The starting design was a nanobody directed at a Calx-beta domain-containing protein from Flavobacteriaceae. No experimental measurements were involved, and all structures and binding effects here are computed predictions.

Target sequence: MRKTYRYRDLDFPVDDATEVKLTVEFLSDGGIAETLIYRSIGNNPKISDSGTELIGTGAELRGKITICITEATNSNLNEDEIRVRYLLNDTLMVEHHNLKSEEINPTIILFLKFPMP

Starting nanobody: EVQLVESGGGTVQPGGSLRLSCEVSGTDSIIIALGWDRQAPGKQRELVATIDVVGYIKYADSVKGRFAISRDKDKNTVYLEMNNLKPEDTAVYYCDVATIDRGSGEEYESWGQGTQVTVSS

Predicted complex (target, then binder):
């Protein structure tokens, strides 16, 4: 059974017109990660390993929770952990770490909100 | 609310095949996992197969190599192809869905009413 790591109460205050970019930094050399981004508008973009996606403006994102779901693994025998960082417009929101002895195939879920400043 | 409609159960002989379907409807929520559980008479309900939002699949050891789960992303439908069926596969099979509500962020799990699979000589 995969262990799920949940990060709630992640508020990113943002003006209506400001574009928001999500950056995922997958910091494990021998692994893979897939992140699905569920947002209030449009298609649900995907990030493989590390990457940046424009997810919308403050106005477009407001009113619903944006959900980011990462499924990751790390088969590198020289690494003991899985590490993933999540940034919104270069602001660090989450730095996820887990030991592979705890879970080698973690599911990581971020619950993001975009209030008015 | 979420509606789950299972179909495809029935009676077959050992070595036979069945395909179960489950259509998930009535929700704006994010579906994060779909799957199948089963419960044989006098036994606890057990996981059979799951498929998560990125397509990662898990099977119970007892069905590996014989059963295949798949999902039609366009229709929110999950399938269980059951091959080389054995009498010990006789059970009620339940479709199972995990969701996140987009408005509140609340997580939910729902099950269907079940479909009977009987494998007998």
């Amino acid at each position: 059974m995969r262990k799920t790591y949940r990060y709630r109460d992640l508020d990113f205050p943002v003006d209506d017109a400001t574009e928001v970019k999500l950056t995922v930094e997958f910091l494990s050399d021998g692994g893979i990660a897939e992140t699905l981004i569920y947002r209030s508008i449009g298609n649900n973009p995907k990030i493989s390993d590390s990457g940046t996606e424009l997810i919308g403006t403050g106005a477009e994102l407001r009113g619903k929770i944006t959900i980011c779901i990462t499924e990751a693994t790390n088969s590198n025998l020289n690494e003991d952990e899985i590490r993933v960082r999540y940034l919104l417009n270069d602001t660090l929101m989450v730095e996820h770490h887990n030991l592979k002895s705890e879970e080698i195939n973690p599911t990581i879920i971020l619950f993001l909100k975009f209030p008015m400043p | 609310e979420v509606q789950l409609v299972e179909s495809g159960g029935g009676t077959v002989q050992p070595g036979g095949s069945l395909r179960l379907s489950c259509e998930v409807s009535g929700t704006d929520s994010i579906i994060i996992a779909l799957g199948w559980d089963r419960q044989a008479p006098g036994k606890q309900r057990e996981l059979v197969a799951t498929i998560d939002v990125v397509g990662y699949i898990k099977y119970a050891d007892s069905v590996k190599g014989r059963f295949a789960i798949s999902r039609d992303k366009d229709k929110n439908t999950v399938y269980l192809e059951m091959n080389n069926l054995k009498p010990e596969d006789t059970a009620v099979y339940y479709c199972d869905v995990a969701t996140i509500d987009r408005g509140s962020g609340e997580e939910y799990e729902s099950w269907g009413q079940g479909t009977q699979v009987t494998v007998s000589s």

Residues are numbered sequentially along each chain, not by an antibody scheme. The binder's Ile30 and Ile32 (CDR1), Val53 and Val54 (CDR2) and Ile100 (CDR3) covered a largely hydrophobic stretch of target strands formed by Leu36, Tyr38, Ile67, Ile69, Ile109 and Phe111. In CDR2, Asp52 and Tyr56 met the target's Arg2. In CDR3, Arg102 hydrogen-bonded to the target backbone at Arg39 and Ile65, Gly105 bonded through its own backbone to the target's Arg8, and Glu107 formed salt bridges with the target's Arg6 and Arg8. This design was the first incumbent, the best so far, on which each step was built and against which it was judged.

The first step put serine in place of Asp52, arginine in place of Ile100 and aspartate in place of Arg102, and interaction with the target was predicted to be strongly disfavoured. The complex could not be modelled reliably, so the new contacts were unknown. A charge where Ile100 had met the target's Ile67, Ile109 and Phe111 was a plausible cause, though not an isolated one.

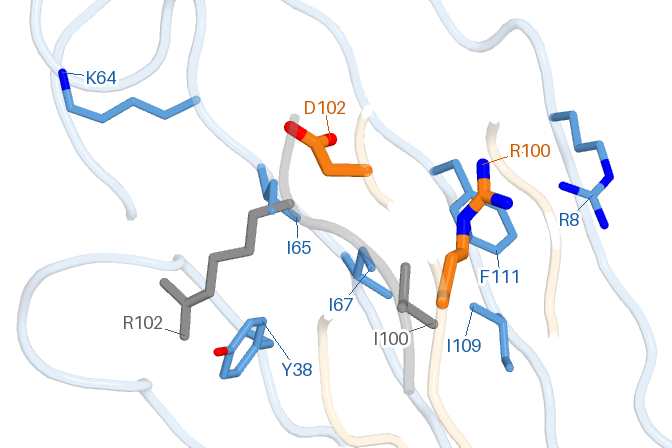
Arginine in place of Ile100 and aspartate in place of Arg102, with old side chains gray, new ones orange and target residues, including Ile65, Ile67, Ile109 and Phe111, blue. Throughout, dashed lines are the polar contacts of just the one model drawn; the discussion ignores those that don't recur across predictions.

With tyrosine in place of Ile100, glutamine in place of Arg102 and phenylalanine in place of Ser104, recognition was expected to deteriorate. Again no dependable binding geometry emerged, and the loss could not be assigned among these CDR3 edits. The starting design remained the incumbent.

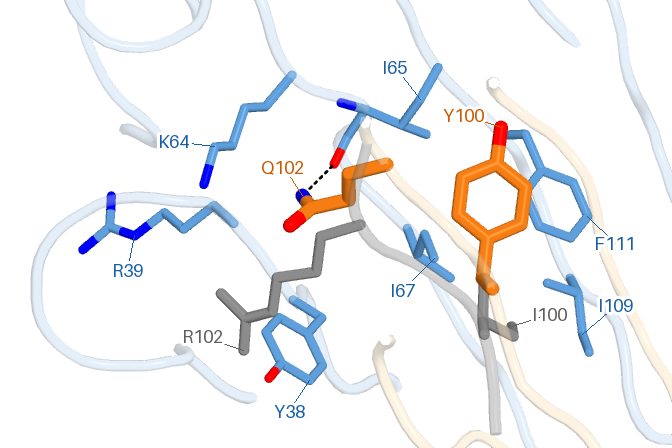
Tyrosine in place of Ile100 and glutamine in place of Arg102, with the target's Tyr38, Arg39, Ile67 and Phe111.

For glutamine in place of Arg102 alone, the predicted verdict was an improved binder. Glutamine kept the main-chain hydrogen bond to the target's Ile65 and traded the bond to Arg39 for bonds to the backbone of Tyr38 and Ile65, while resting against Tyr38 and Lys64. A neutral amide, able to donate and accept hydrogen bonds, probably suited this exposed backbone better than a positive charge near the target's Arg39 and Lys64. This became the incumbent.

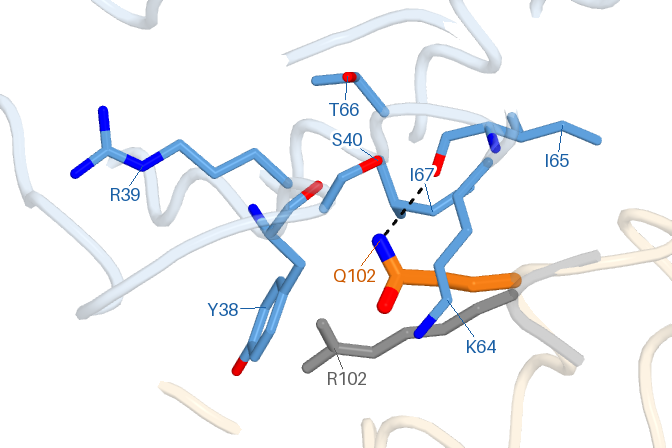
Glutamine in place of Arg102, with the target's Tyr38, Arg39, Lys64 and Ile65.

Under tryptophan in place of Tyr56, aspartate in place of Ile100 and threonine in place of Ser104, the modelled interaction was heavily disfavoured. No trustworthy placement of the binder was found. Burying a carboxylate among the hydrophobic partners of Ile100 would be costly, but the other edits may have contributed. None was kept.

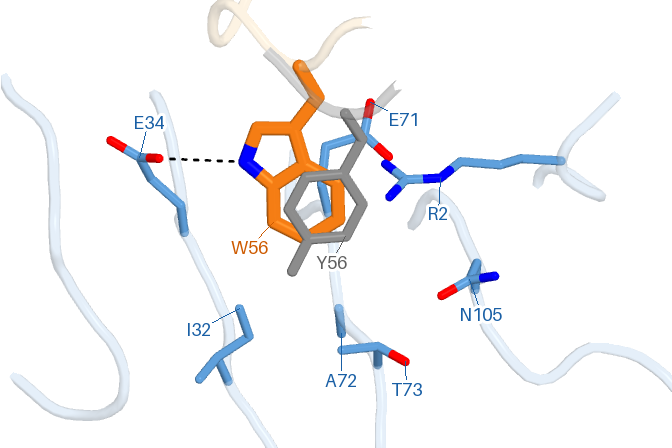
Tryptophan in place of Tyr56, with the target's Arg2, Glu34, Glu71 and Asn105.

The next step put serine in place of Asp52 and leucine in place of Gly103, and predicted recognition improved. Asp52 had formed a salt bridge with the target's Arg2 but also lay against the like-charged Glu71. Serine gave up the bridge and hydrogen-bonded to Glu71, plausibly turning a repulsion into an attraction. Leu103 only grazed the target's Gly63, Lys64 and Ile65, and the binder's Gln102 stopped resting on Tyr38. Both edits entered the incumbent, their shares of the gain unresolved.

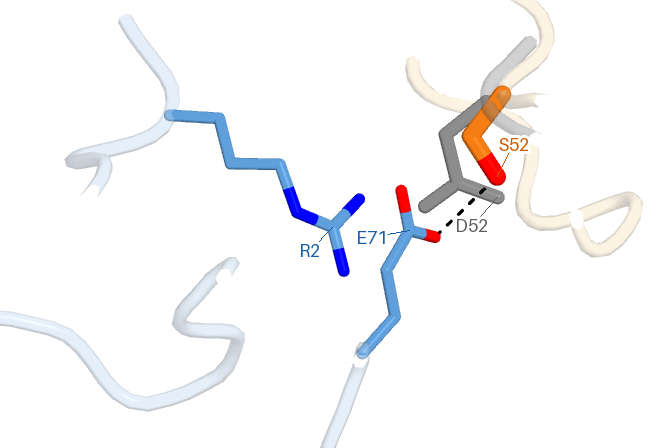
Serine in place of Asp52, with the target's Arg2 and Glu71.

Leucine in place of Tyr56, proline in place of Leu103 and glutamine in place of Ser104 gave a binder predicted to be severely impaired. Leu56 still touched the target's Glu71 but lost Arg2, and the binder's Leu47 parted from the target's Met1. Gln102 lost its contact with Lys64 and a hydrogen bond to the Ile65 backbone, perhaps because proline constrained the loop beside it. The incumbent stood.

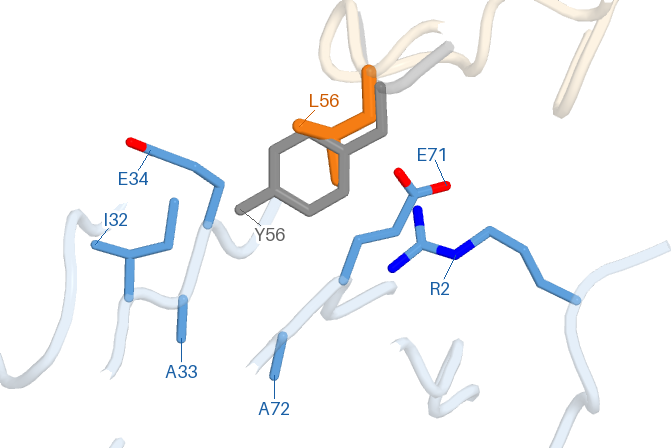
Leucine in place of Tyr56, with the target's Arg2, Glu34 and Glu71.

Under tyrosine in place of Ile100 alone, interaction was computed to be strongly disfavoured. Tyrosine still met the target's Ile67, Ile109 and Phe111 and added a hydrogen bond to Arg6, while the binder's Leu47 lost contact with Met1. These contacts did not explain so large a loss, though a long, rigid ring may fit this spot less well than a compact aliphatic chain. Ile100 stayed.

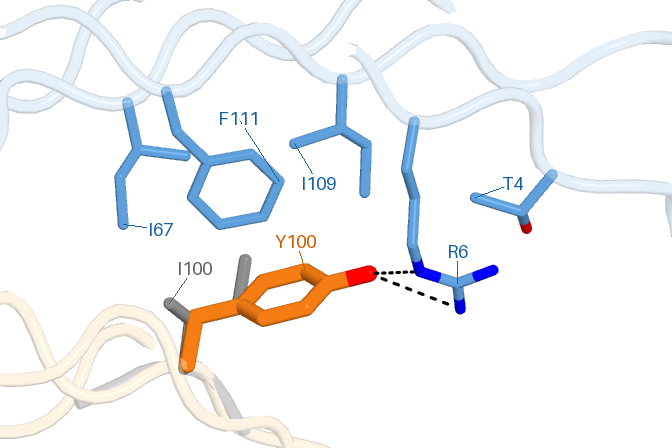
Tyrosine in place of Ile100, with the target's Arg6, Ile67, Ile109 and Phe111.

With leucine in place of Ile32, serine in place of Ala33 and threonine in place of Val54, recognition was predicted to improve. Leu32 kept the target's Ile69 and also reached Ile109. Threonine, shaped much like valine, preserved the contacts with Leu36 and Glu71 and added a hydrogen bond to the latter, while Ser33 made no persistent contact. Elsewhere, the binder's Ile100 lost the target's Phe111, Tyr56 lost Glu71, and Leu47 lost Met1. All three edits were carried forward, with the credit inseparable.

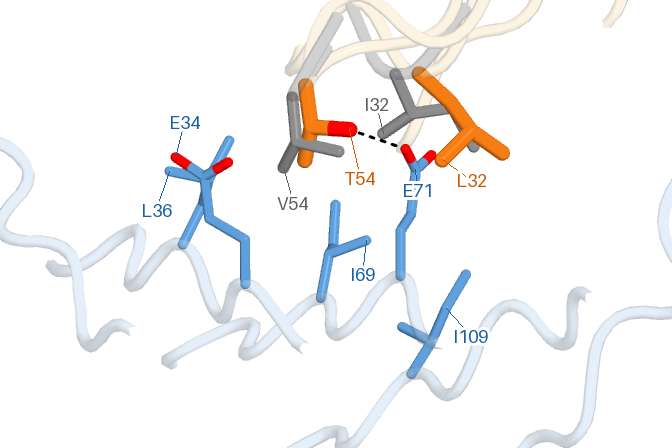
Threonine in place of Val54 and leucine in place of Ile32, with the target's Leu36, Ile69, Glu71 and Ile109.

The predicted verdict on glutamine in place of Leu34, leucine in place of Val53 and aspartate in place of Lys58 was a roughly equivalent binder. Leu53 extended to the target's Ile69, the backbone at binder positions 53 and 54 bonded to Glu71, and Tyr56 bonded to the target's Asn105. However, Thr54 left Leu36 and Gln102 left Lys64, so gains and losses may have cancelled. Positions 34 and 58 made little or no contact. The incumbent was retained.

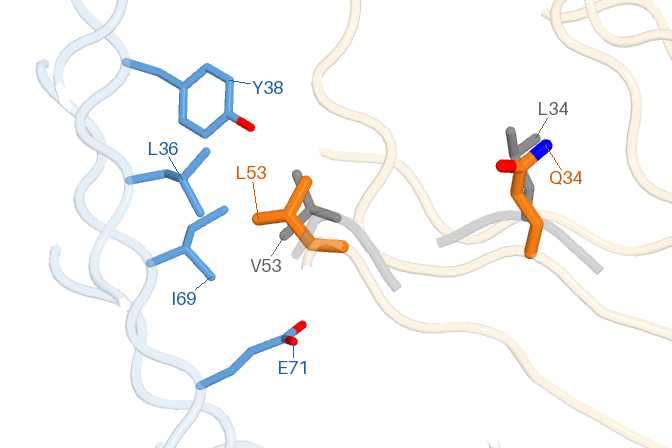
Leucine in place of Val53 and glutamine in place of Leu34, with the target's Leu36, Tyr38, Ile69 and Glu71.

Under isoleucine in place of Ser29, the predicted interaction was greatly disfavoured. Neither side chain held a lasting contact with the target. Yet the binder's Thr54 lost Leu36, and Gln102 lost Lys64 and exchanged its bond to the Tyr38 backbone for one to the side chain. The effect seemed indirect, possibly through the shape of CDR1, and Ser29 stayed.

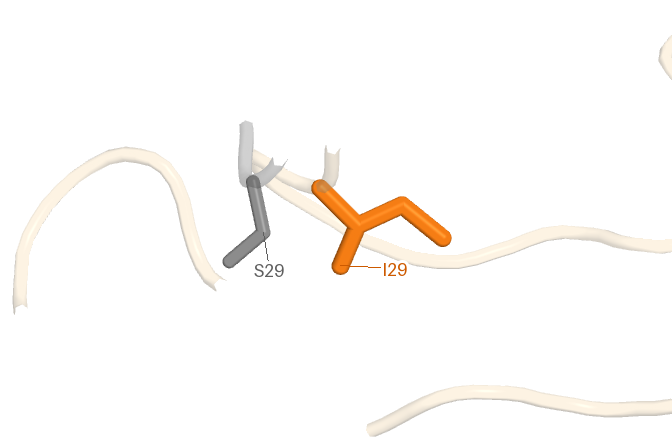
Isoleucine in place of Ser29, with no target residue near enough to draw.

When leucine went in place of Val53 and serine in place of Tyr56, recognition was expected to deteriorate. Leu53 again reached the target's Ile69 and Glu71, while Ser56 offered a hydrogen bond to Arg2 where the ring had lain against Arg2 and Asn105. The binder's Leu47 regained Met1, but Thr54 lost Leu36, and Gln102 lost Lys64 and its main-chain bond to Ile65. Leu53 had been tolerated earlier, which tentatively implicated serine. Neither edit was kept.

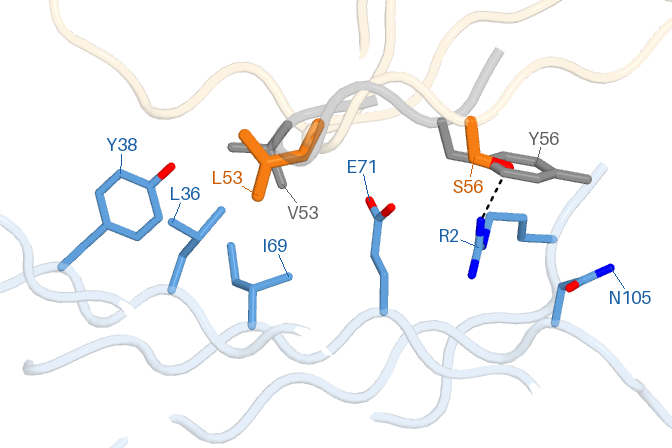
Leucine in place of Val53 and serine in place of Tyr56, with the target's Arg2, Leu36, Ile69 and Asn105.

Methionine in place of Ile30, glutamate in place of Tyr56 and tryptophan in place of Gln102 yielded a predicted verdict of an impaired binder. Met30 kept the target's Tyr38 and Ile67. Glu56 bridged to Arg2 but placed a negative charge beside Glu71, and the binder's Ser52 lost its bond there. Trp102 lay along the target's Tyr38, Arg39 and Ser40 without glutamine's side-chain hydrogen bonds, and Leu32 lost Ile69 and Ile109. Added packing elsewhere apparently did not compensate, and the incumbent held.

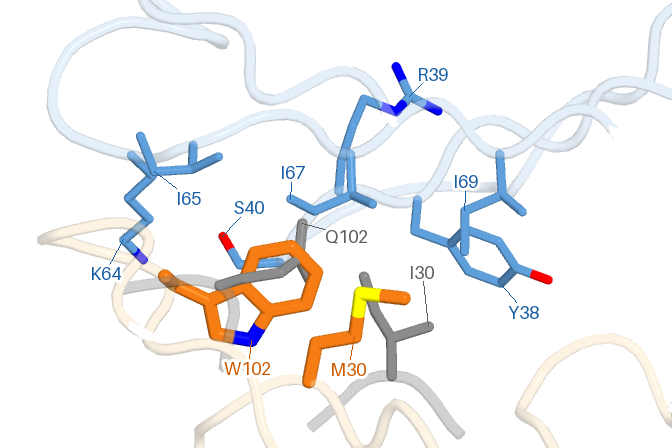
Tryptophan in place of Gln102 and methionine in place of Ile30, with the target's Tyr38, Arg39, Ser40 and Ile67.

Under glutamate in place of Tyr108, the computed interaction was essentially unaffected. Neither residue engaged the target consistently, which probably explained the tolerance. The edit was not adopted.

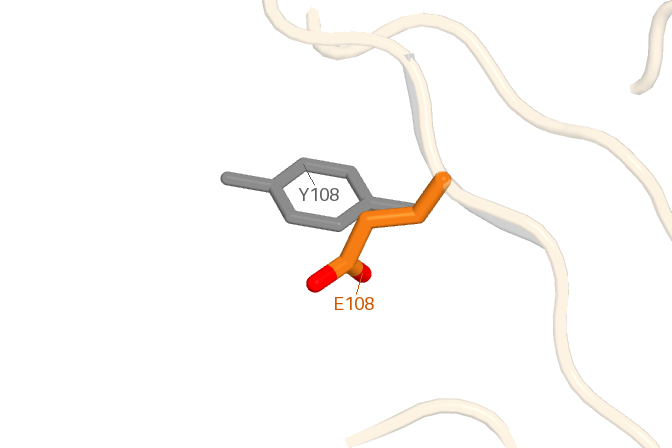
Glutamate in place of Tyr108, with no target residue within drawing range.

With glutamine in place of Glu107, predicted recognition deteriorated sharply. The salt bridges to the target's Arg6 and Arg8 gave way to a hydrogen bond with Arg6. The binder's Thr54 gained a backbone bond to Glu71, and Gln102 lost Lys64. Since glutamine nearly matches glutamate in size, the missing charge was the likely cause. Glu107 stayed.

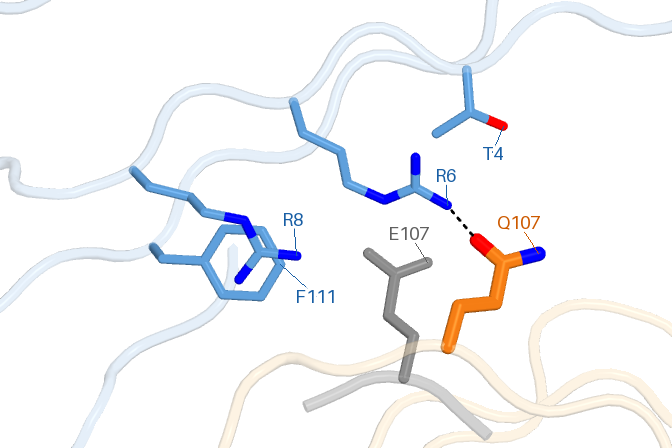
Glutamine in place of Glu107, with the target's Arg6, Arg8 and Phe111.

For histidine in place of Ser52, leucine in place of Tyr56 and threonine in place of Glu107, the verdict was a binder predicted to be greatly impaired. His52 kept a hydrogen bond to the target's Glu71 and touched Arg2, while Leu56 exchanged Arg2 and Asn105 for Glu71. Thr107 bonded to Arg6 but could form no salt bridge, which by analogy with glutamine may have been enough to cause the loss. The incumbent stood.

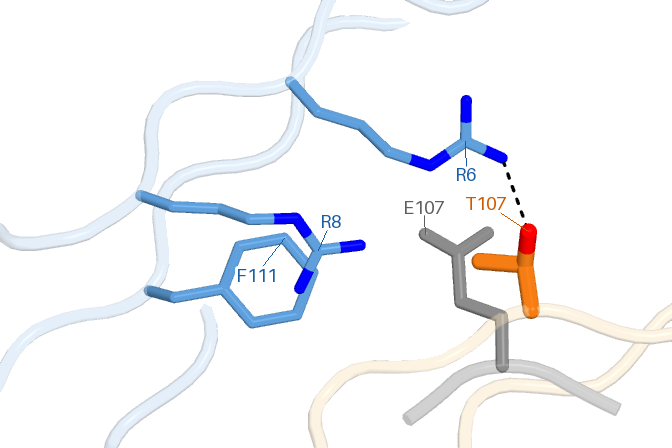
Threonine in place of Glu107, with the target's Arg6, Arg8 and Phe111.

Under phenylalanine in place of Ile100 and aspartate in place of Glu107, interaction was predicted to be strongly disfavoured. Phe100 kept the target's Ile67 and reached Ile65 and Phe111, but left Ile109, as did the binder's Leu32. Gln102 lost its bond to the Tyr38 backbone. Asp107 retained the salt bridges but no longer lay against Arg6. The result echoed tyrosine at position 100, although the ring's effect was not isolated here. Both edits were dropped.

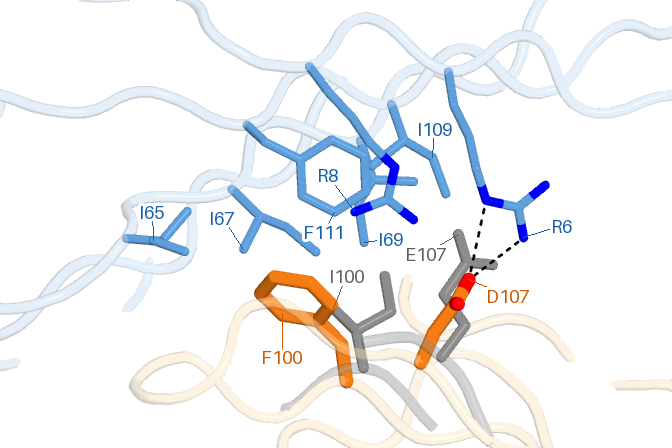
Phenylalanine in place of Ile100 and aspartate in place of Glu107, with the target's Arg6, Arg8, Ile67, Ile109 and Phe111.

Given valine in place of Ile30 and aspartate in place of Glu107, recognition was expected to deteriorate. Val30 kept the target's Tyr38 but fell short of Ile67, and Asp107 again made salt bridges without lying along Arg6. Although the binder's Ile100 regained Phe111, either shortened side chain could have cost useful packing. The incumbent was unchanged.

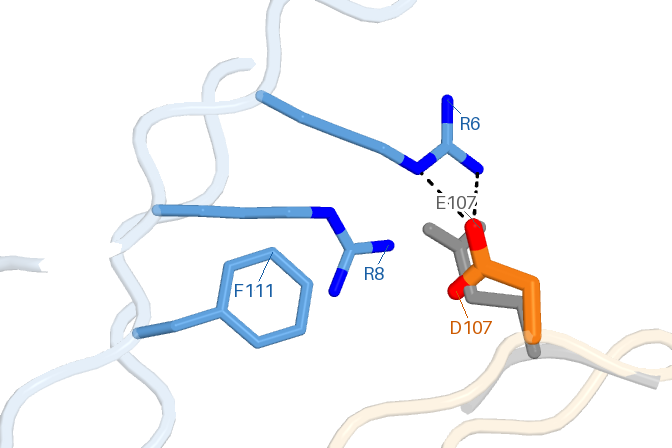
Aspartate in place of Glu107, with the target's Arg6, Arg8 and Phe111.

Leucine in place of Tyr56 with aspartate in place of Leu103 was predicted to give a roughly equivalent binder. Leu56 touched the target's Glu71 instead of Arg2 and Asn105, and Asp103 only brushed Lys64 and Ile65. Unless the edits offset each other, neither original side chain was essential, and the earlier losses involving Leu56 probably arose from its companion edits. The incumbent was kept.

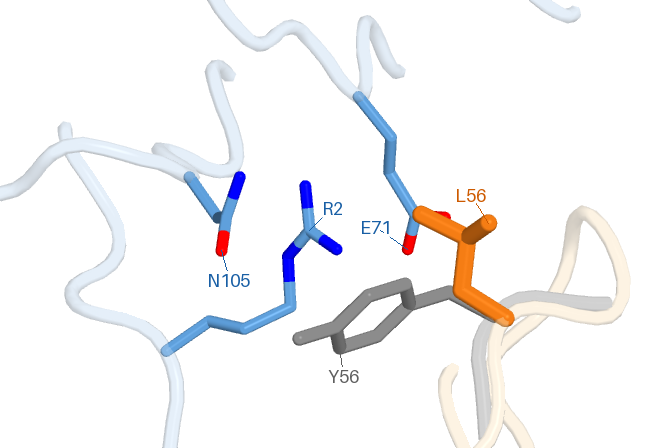
Leucine in place of Tyr56, with the target's Arg2, Glu71 and Asn105.

The best design overall carried Leu32, Ser33, Ser52, Thr54, Gln102 and Leu103. It was predicted to bind far better than the start, with a confidently modelled interface.

Final nanobody: EVQLVESGGGTVQPGGSLRLSCEVSGTDSIILSLGWDRQAPGKQRELVATISVTGYIKYADSVKGRFAISRDKDKNTVYLEMNNLKPEDTAVYYCDVATIDQLSGEEYESWGQGTQVTVSS

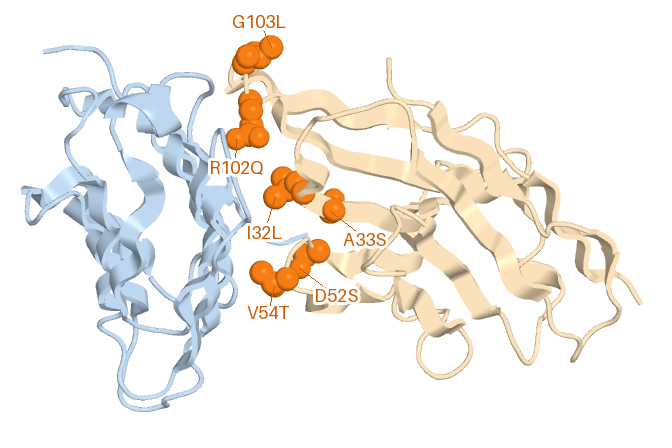
The whole final complex, with the target pale blue, the binder pale orange and side chains that differ from the start as orange spheres.

Taken together, the predictions favoured aliphatic side chains over the target's hydrophobic strands: the binder's Ile30 on Tyr38 and Ile67, Leu32 on Ile69 and Ile109, Val53 on Leu36 and Tyr38, and Ile100 on Ile67 and Ile109. Around that core, they favoured glutamate at binder position 107 for the target's Arg6 and Arg8, glutamine at 102 for the backbone of Tyr38 and Ile65, and small hydroxyl side chains at 52 and 54 for Glu71, though those two were only tested alongside other edits. Tyrosine or leucine appeared acceptable at 56, and positions 103 and 108 allowed some freedom, although the one variant with proline at 103 fared badly. The predictions argued against neutralising position 107 or putting isoleucine at 29 and, with less cleanly isolated evidence, against shortening 107 or placing acidic residues beside the target's Glu71. Every variant with an aromatic or charged residue at position 100 was predicted to bind worse.